# Designing a minibinder against an IS200-like transposase domain

An exposed β-strand offers backbone hydrogen bonds that water satisfies about as well as a protein can. To gain from pairing with one, a binder must also fit its surroundings, which here combine aromatic side chains with an acidic tail. The target is a transposase IS200-like domain-containing protein from Planctomycetia.

Target sequence: MPQSLSQVWIHLVFSTKERRPFLKDEPFREEMFRMLSHHVKESKCVNASVGGHIDHVHLLIGLSRTISIAKLVENIKTETSKWAKTTVGGTSLFSWQSGYGVFSVSHSKRGEVDEYIRNQHQHHDKLSFQDEFRTICIRHDIEIDERYVWD

Starting binder: DDDSKIVLVVLRPNENGKYNAIIILKDEDGKISVEKDEVSSVDELLEKYSSKLSSFYAILFFSR

Predicted structure:
């Protein structure tokens, strides 16, 4: 009983520093998705899907009991930034924006989140991070009071 | 209010090297309330409020 309840699913979203289009090149972006997935797995978590576009990424993650959300995000940002700065086709200027959004995901909602992430990859180059966060909140019936969320 | 659950947390860095938390809760009737706190990390926040988390919640974290 408690063991089955310990499998926490999260939808994680974060962007490049200042929303710079560091992921504009599709082959590089696809490699970044593979690197993100690799480091999620290295942290003993399940990576169900990864997507995004030129300046942000979305991950659907089954969180291990052995790692906190903060530590997981620190690990994957650190390792993928190192890779992006040194790999062919990358740039020494690569940086992730500090901060992130995370949403709990019920087991029954995993399919919907996965589909959203897959479509995000293909169709959402015009949405800001704020619009993305707002959209996800709406899909999960979270009312945003703009006075508290954006300053 | 005993049955209020956290649906959203916004964390922002403060001048003390910690984070100000704005915590939005909703009760069974859908009434919204807001609490404020100071925490050192997302992990501290989740540990401190673990019994009050809704089945669905979001955290928006701004770091320094």
């Amino acid at each position: 009983m408690p063991q089955s309840l310990s499998q926490v699913w999260i939808h994680l979203v974060f962007s490049t520093k200042e929303r710079r289009p560091f992921l504009k090149d599709e082959p590089f972006r696809e490699e970044m998705f593979r690197m993100l997935s690799h480091h999620v797995k290295e942290s003993k978590c399940v990576n169900a899907s990864v997507g995004g576009h030129i300046d942000h990424v979305h991950l659907l993650i089954g969180l291990s009991r052995t790692i906190s959300i903060a530590k997981l995000v620190e690990n994957i940002k650190t390792e993928t930034s190192k890779w992006a700065k040194t790999t062919v086709g990358g740039t020494s200027l690569f940086s992730w924006q500090s901060g992130y959004g995370v949403f709990s995901v019920s087991h029954s909602k995993r399919g919907e989140v996965d589909e959203y992430i897959r479509n995000q990859h293909q169709h959402h180059d015009k949405l800001s991070f704020q619009d993305e966060f707002r959209t996800i909140c709406i899909r999960h019936d979270i009312e945003i009071d703009e006075r508290y969320v954006w300053d | 209010d005993d049955d209020s659950k956290i649906v959203l947390v916004v964390l922002r860095p403060n001048e003390n090297g910690k984070y100000n938390a704005i915590i939005i809760l909703k009760d069974e009737d859908g009434k919204i309330s807001v609490e404020k706190d100071e925490v050192s990390s997302v992990d501290e926040l989740l540990e401190k409020y673990s019994s009050k988390l809704s089945s669905f919640y979001a955290i928006l974290f701004f770091s320094r």

Every structure and every effect on binding here is a computational prediction, with nothing measured.

The binder has 64 residues, so any higher number belongs to the target. At the start, its fourth strand pairs with the target's backbone, Y57 with S104, I59 with V102 and F61 with Y100. Binder L60 sits against F129, F133 and W150, while R12 reaches the tail. Each round mutates the template, meaning the best design so far.

## Round 1: R12F and I59L

R12, on the first strand, hydrogen-bonds to the backbone of Y148 and V149 and forms a salt bridge with D151, while I59 lies against V102. The variant underperforms badly in silico and cannot be placed reliably on the target. Phenylalanine can make none of arginine's polar contacts, a plausible cause, though I59L may contribute.

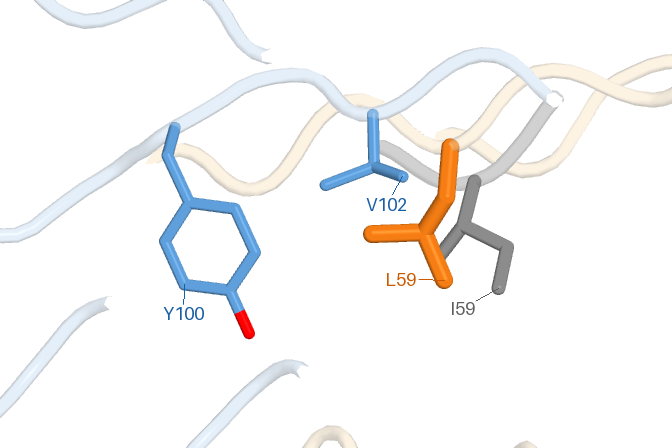
I59L near Y100 and V102, with the old side chain gray, the new one orange and target residues blue. Each close-up shows one of several predicted models, with close polar atoms joined by dashes; the text counts only contacts that most of the models share.

## Round 2: I23L and F62Y

I23, on the second strand, has no lasting target contact, and F62, just past the fourth strand, rests on W150. Predicted binding is improved, and both mutations enter the template. L23 still has no steady partner, whereas Y62 hydrogen-bonds to the V149 backbone and lies against D151. The added hydroxyl is the likelier explanation, although it is not tested alone.

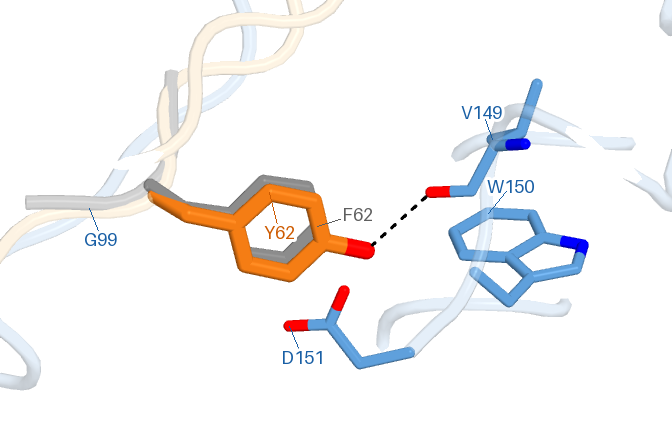
F62Y with target G99, V149, W150 and D151.

## Round 3: L60A and R64Y

L60 contacts the aromatic cluster of F129, F133 and W150, and the terminal R64 grazes S98. The calculation strongly disfavors this pair. No dependable binding mode emerges, perhaps because alanine leaves the aromatic surface poorly covered.

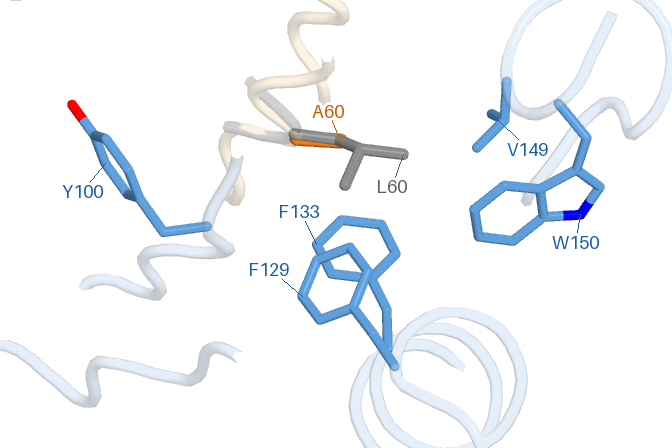
L60A among target Y100, F129, F133, V149 and W150.

## Round 4: R12V and I59L

In this template R12 bonds to the backbone of Y148, V149 and W150 and pairs with D151, while I59 pairs with V102. Predicted binding is sharply reduced, and the binder's position becomes uncertain. Losing arginine's polar contacts again seems responsible, but the repeated I59L prevents a clean attribution.

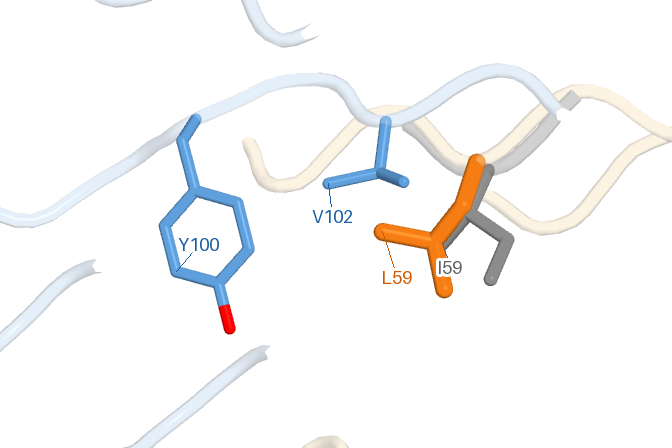
I59L beside target Y100 and V102.

## Round 5: V7I and A58H

V7, on the first strand, touches I142, and A58, on the fourth, touches F103. The combination is computed to be highly unfavorable, with no trustworthy complex. Both side chains grow, and histidine in particular may be too bulky to let the paired strands meet.

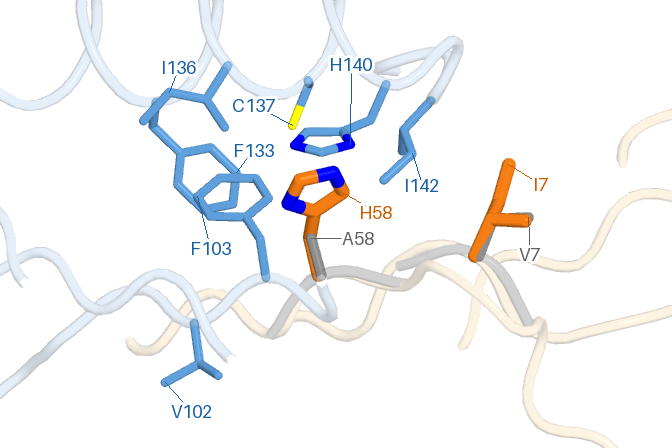
A58H and V7I laid onto the earlier design's pose, near target F103, F133, H140 and I142.

## Round 6: L8I, V42T and S55A

First-strand L8 leans on F133, helix residue V42 brushes A70 and Y100, and loop residue S55 bonds through its backbone to S104. The variant underperforms by a wide margin in silico. With no reliable pose the cause is unclear, though moving the branch point at position 8 could spoil the fit against F133.

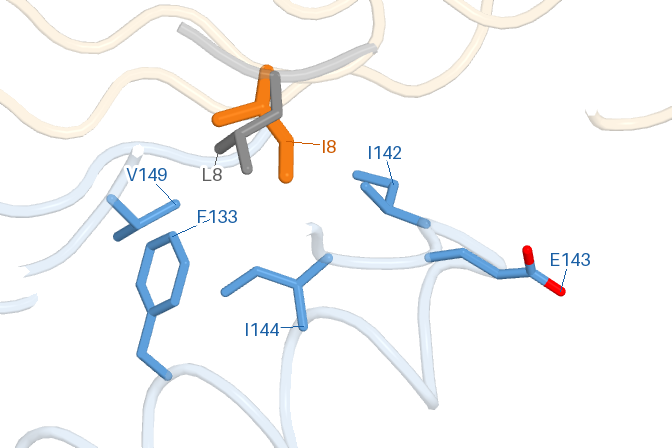
L8I with target F133, I142, I144 and V149.

## Round 7: R12D and V42I

These mutations replace the arginine that holds the target's tail and the valine that skims A70 and Y100. They are heavily disfavored by the calculation, which finds no convincing placement. Aspartate cannot donate arginine's hydrogen bonds and would probably repel D151, while the share due to V42I is unknown.

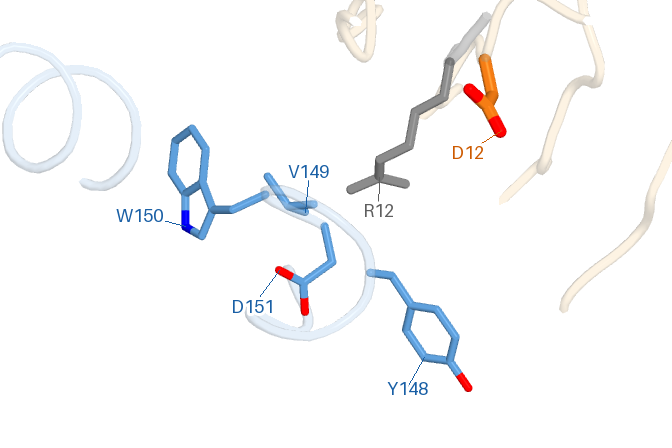
R12D facing target Y148, V149, W150 and D151.

## Round 8: I22Q, F56I and L60F

Second-strand I22 meets Y148, loop residue F56 meets K109 and H140, and L60 occupies the aromatic cluster. Predicted binding is greatly reduced, leaving no credible interface to inspect. A rigid ring may not fit where leucine does, but either of the other mutations could also matter.

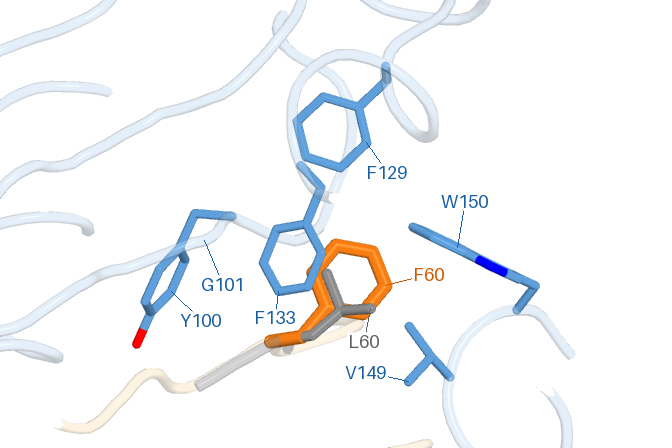
L60F among target Y100, F129, F133 and W150.

## Round 9: L60V, Y62F and S63K

Here L60 changes along with Y62, which bonds to the V149 backbone, and S63, which rests against S98. The set is computed to be very unfavorable, and the binder finds no settled position. Valine's shorter reach, the missing hydroxyl and a long lysine near S98 are all possible causes.

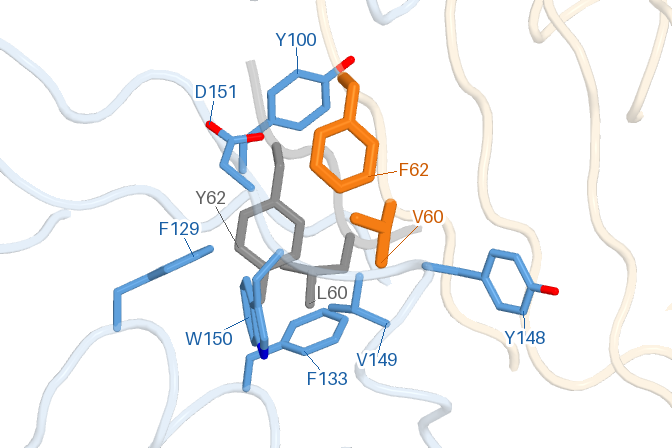
L60V and Y62F near target F129, F133, V149, W150 and D151.

## Round 10: F56A, Y57E and A58K

F56 contacts K109 and H140, Y57 pairs with S104, and A58 sits against F103. In silico this variant underperforms severely and has no well-defined pose. Removing two rings while bringing charges toward a largely nonpolar surface probably undermines this end of the strand.

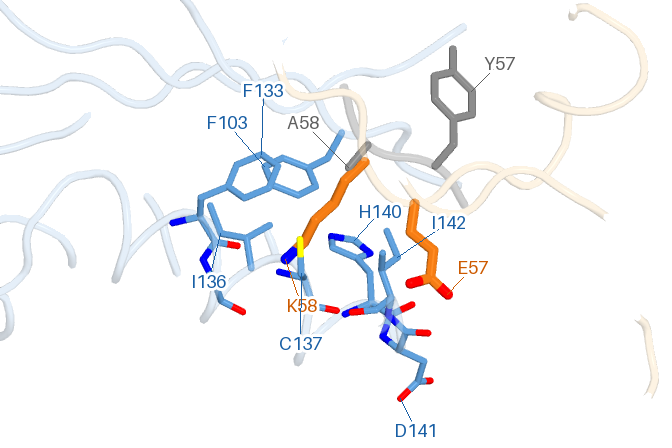
A58K and Y57E laid onto the earlier design's pose, near target F103, F133, H140 and I142.

## Round 11: I24Q and S63G

I24, on the second strand, makes only glancing contact with Y148, and S63 rests against S98. Predicted binding is greatly improved, and this becomes the template. Q24 hydrogen-bonds to the backbone of E143 and D145, while G63 lightly contacts S98 and G99. The amide plausibly satisfies backbone groups that isoleucine cannot, and glycine may ease the local geometry, but their contributions are not separated.

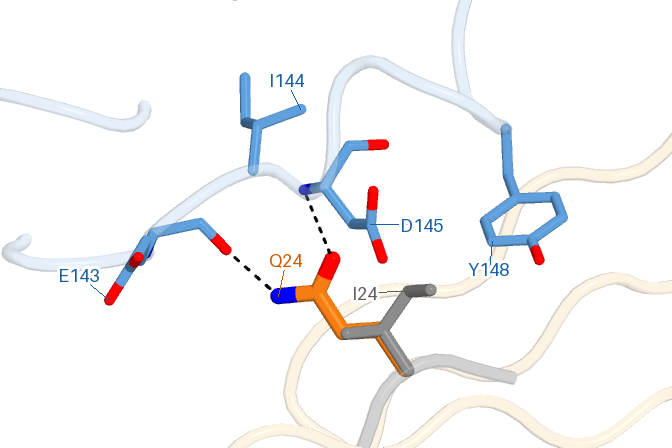
I24Q beside target E143, I144, D145 and Y148.

## Round 12: E47K and L60A

E47, on the helix, has no persistent target contact, whereas L60 spans F129, F133 and W150. The pair is strongly disfavored by the calculation. K47 gains no partner, A60 retains only F133, and Y62 no longer lies against D151. As in round 3, lost hydrophobic burial at position 60 is the likely cost.

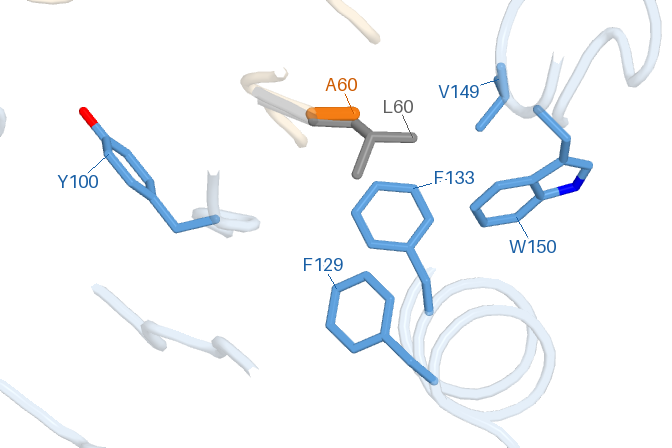
L60A with target F129, F133, V149 and W150.

## Round 13: L8F and R12E

L8 touches F133, and R12 holds the tail's backbone and D151. Predicted binding is much reduced. F8 reaches I144 and V149 as well as F133, and binder K26 gains a salt bridge to E143, but E12 puts a negative charge beside D151. I22 also loses Y148, and Q24 its bond to E143. Charge reversal probably outweighs the added packing, although the larger ring may itself displace its neighbors.

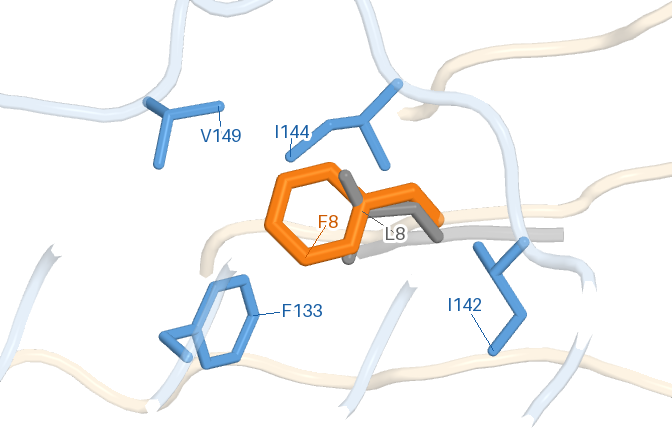
L8F among target F133, I142, I144 and V149.

## Round 14: Y57E and R64E

Y57 pairs with and lies against S104, and the backbone of R64 bonds to S98. The double glutamate is computed to be strongly unfavorable. E57 keeps the strand pairing and touches I142 but loses its other S104 contacts, while E64 only skims S98. Those losses, or extra negative charge near an acidic site, could explain the result.

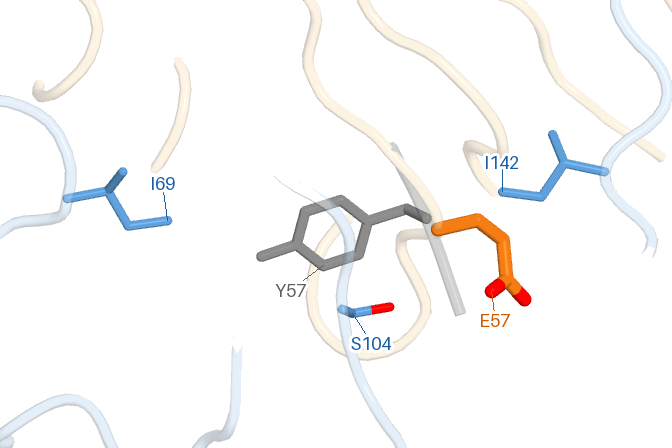
Y57E near target I69, S104 and I142.

## Round 15: S54A, S55D and F61N

In the loop, S54 has no stable contact and S55 bonds through its backbone to S104. F61 pairs with Y100 and covers it and G99. The variant outperforms the template in silico and replaces it.

A54 and D55 behave like their predecessors, while N61 keeps the pairing and adds a hydrogen bond to Y100. On the helix, V42 now meets I69 and A70, and D43 trades its bond to S68 for one to the I69 backbone. A smaller residue at 61 may let the helix settle closer, though the loop mutations could contribute.

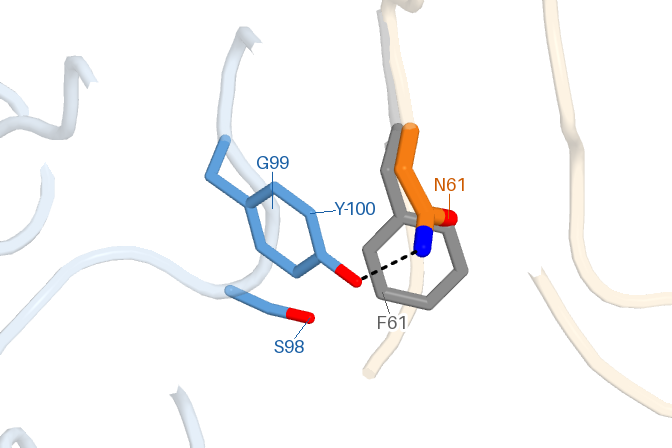
F61N beside target S98, G99 and Y100.

## Round 16: I22D, F56R and Y57F

I22 rests on Y148, F56 now contacts F103, S104, H140 and I142, and Y57 pairs with S104. Predicted binding is essentially unchanged, so the template stays. D22 scarcely reaches Y148, and F57 preserves the S104 contacts. R56 touches I142 and forms a salt bridge with D141, but approaches the like charge of K109. Gains and losses may simply cancel.

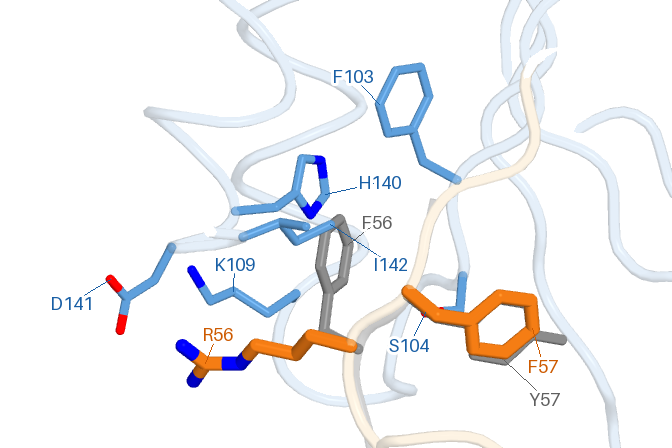
F56R and Y57F with target S104, K109, H140, D141 and I142.

## Round 17: F56L and R64Y

F56 lies across F103, S104, H140 and I142, while R64 is in marginal contact with A70, E74 and Y100. The calculation disfavors the change. L56 makes only faint contacts, Y64 settles against S98, and Y62 loses its backbone bond to S98. Leucine may give up the ring's packing without arginine's compensating salt bridge, or the rearranged terminus may be responsible.

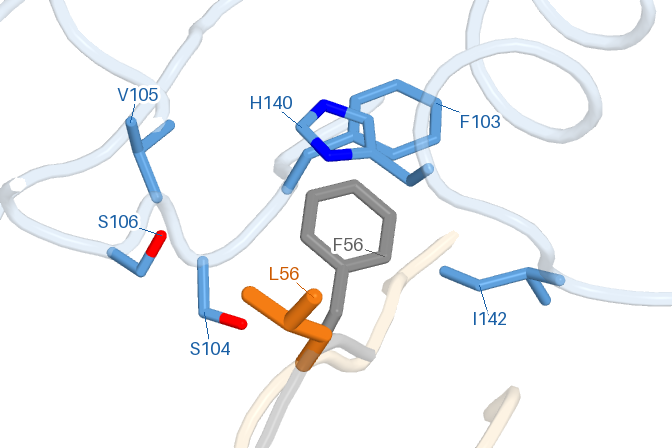
F56L near target F103, S104, S106, H140 and I142.

## Round 18: I22D and Y57F

I22, against Y148, and Y57, against S104, now change with F56 retained. The result is computed to be about neutral, and the template is kept. F57 maintains the S104 contacts, suggesting that the hydroxyl is dispensable. As in round 16, D22 largely releases Y148 and Q24 loses its bond to E143, perhaps offset by a new salt bridge from binder K26 to E143.

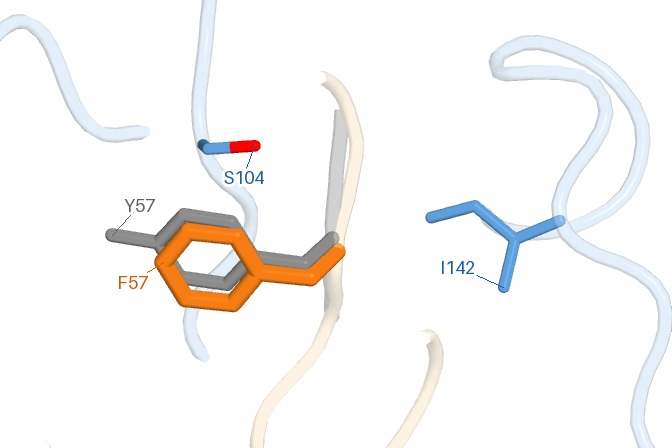
Y57F beside target S104 and I142.

## The resulting design: I23L, I24Q, S54A, S55D, F61N, F62Y and S63G

The best design is the round 15 template, which also carries the mutations of rounds 2 and 11. It far outperforms the starting binder in silico, and its interface is predicted with confidence.

Final binder: DDDSKIVLVVLRPNENGKYNAILQLKDEDGKISVEKDEVSSVDELLEKYSSKLADFYAILNYGR

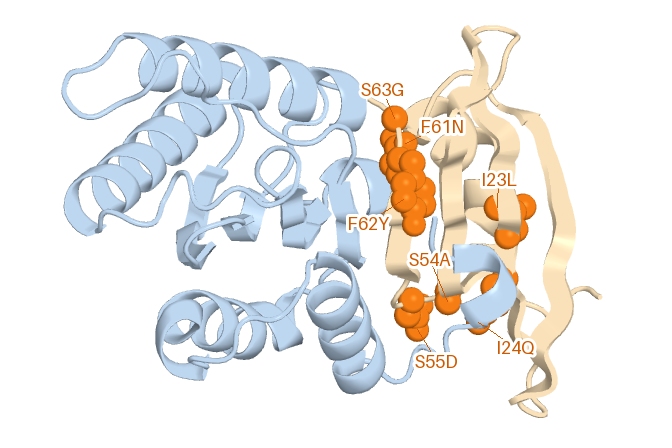
The final complex, with the target pale blue, the binder pale orange and side chains that differ from the start as orange spheres.

## What this target wants from a binder

The predictions favor a strand whose positions 57, 59, 61 and 63 pair with the backbone of target S104, V102, Y100 and G99. The preferred side chains there are an aromatic ring, isoleucine, asparagine and glycine, respectively. Hydrophobic contacts appear to need a close match in size, with leucine at 60 against the aromatic cluster, leucine at 8 against F133 and alanine at 58 against F103. Phenylalanine suits position 56, where arginine is also tolerated.

Around this core, the calculation favors polar side chains that reach the target's backbone. Arginine at 12 and tyrosine at 62 engage the tail near V149 and D151, glutamine at 24 holds E143 and D145, and aspartate at 43 meets I69 and A70. Position 22 seems more forgiving.

The changes to avoid are replacing R12, resizing L60, enlarging A58 and placing glutamate at 57. Each appears repeatedly in strongly disfavored variants, though always alongside other mutations, so these rules remain inferences from the predictions.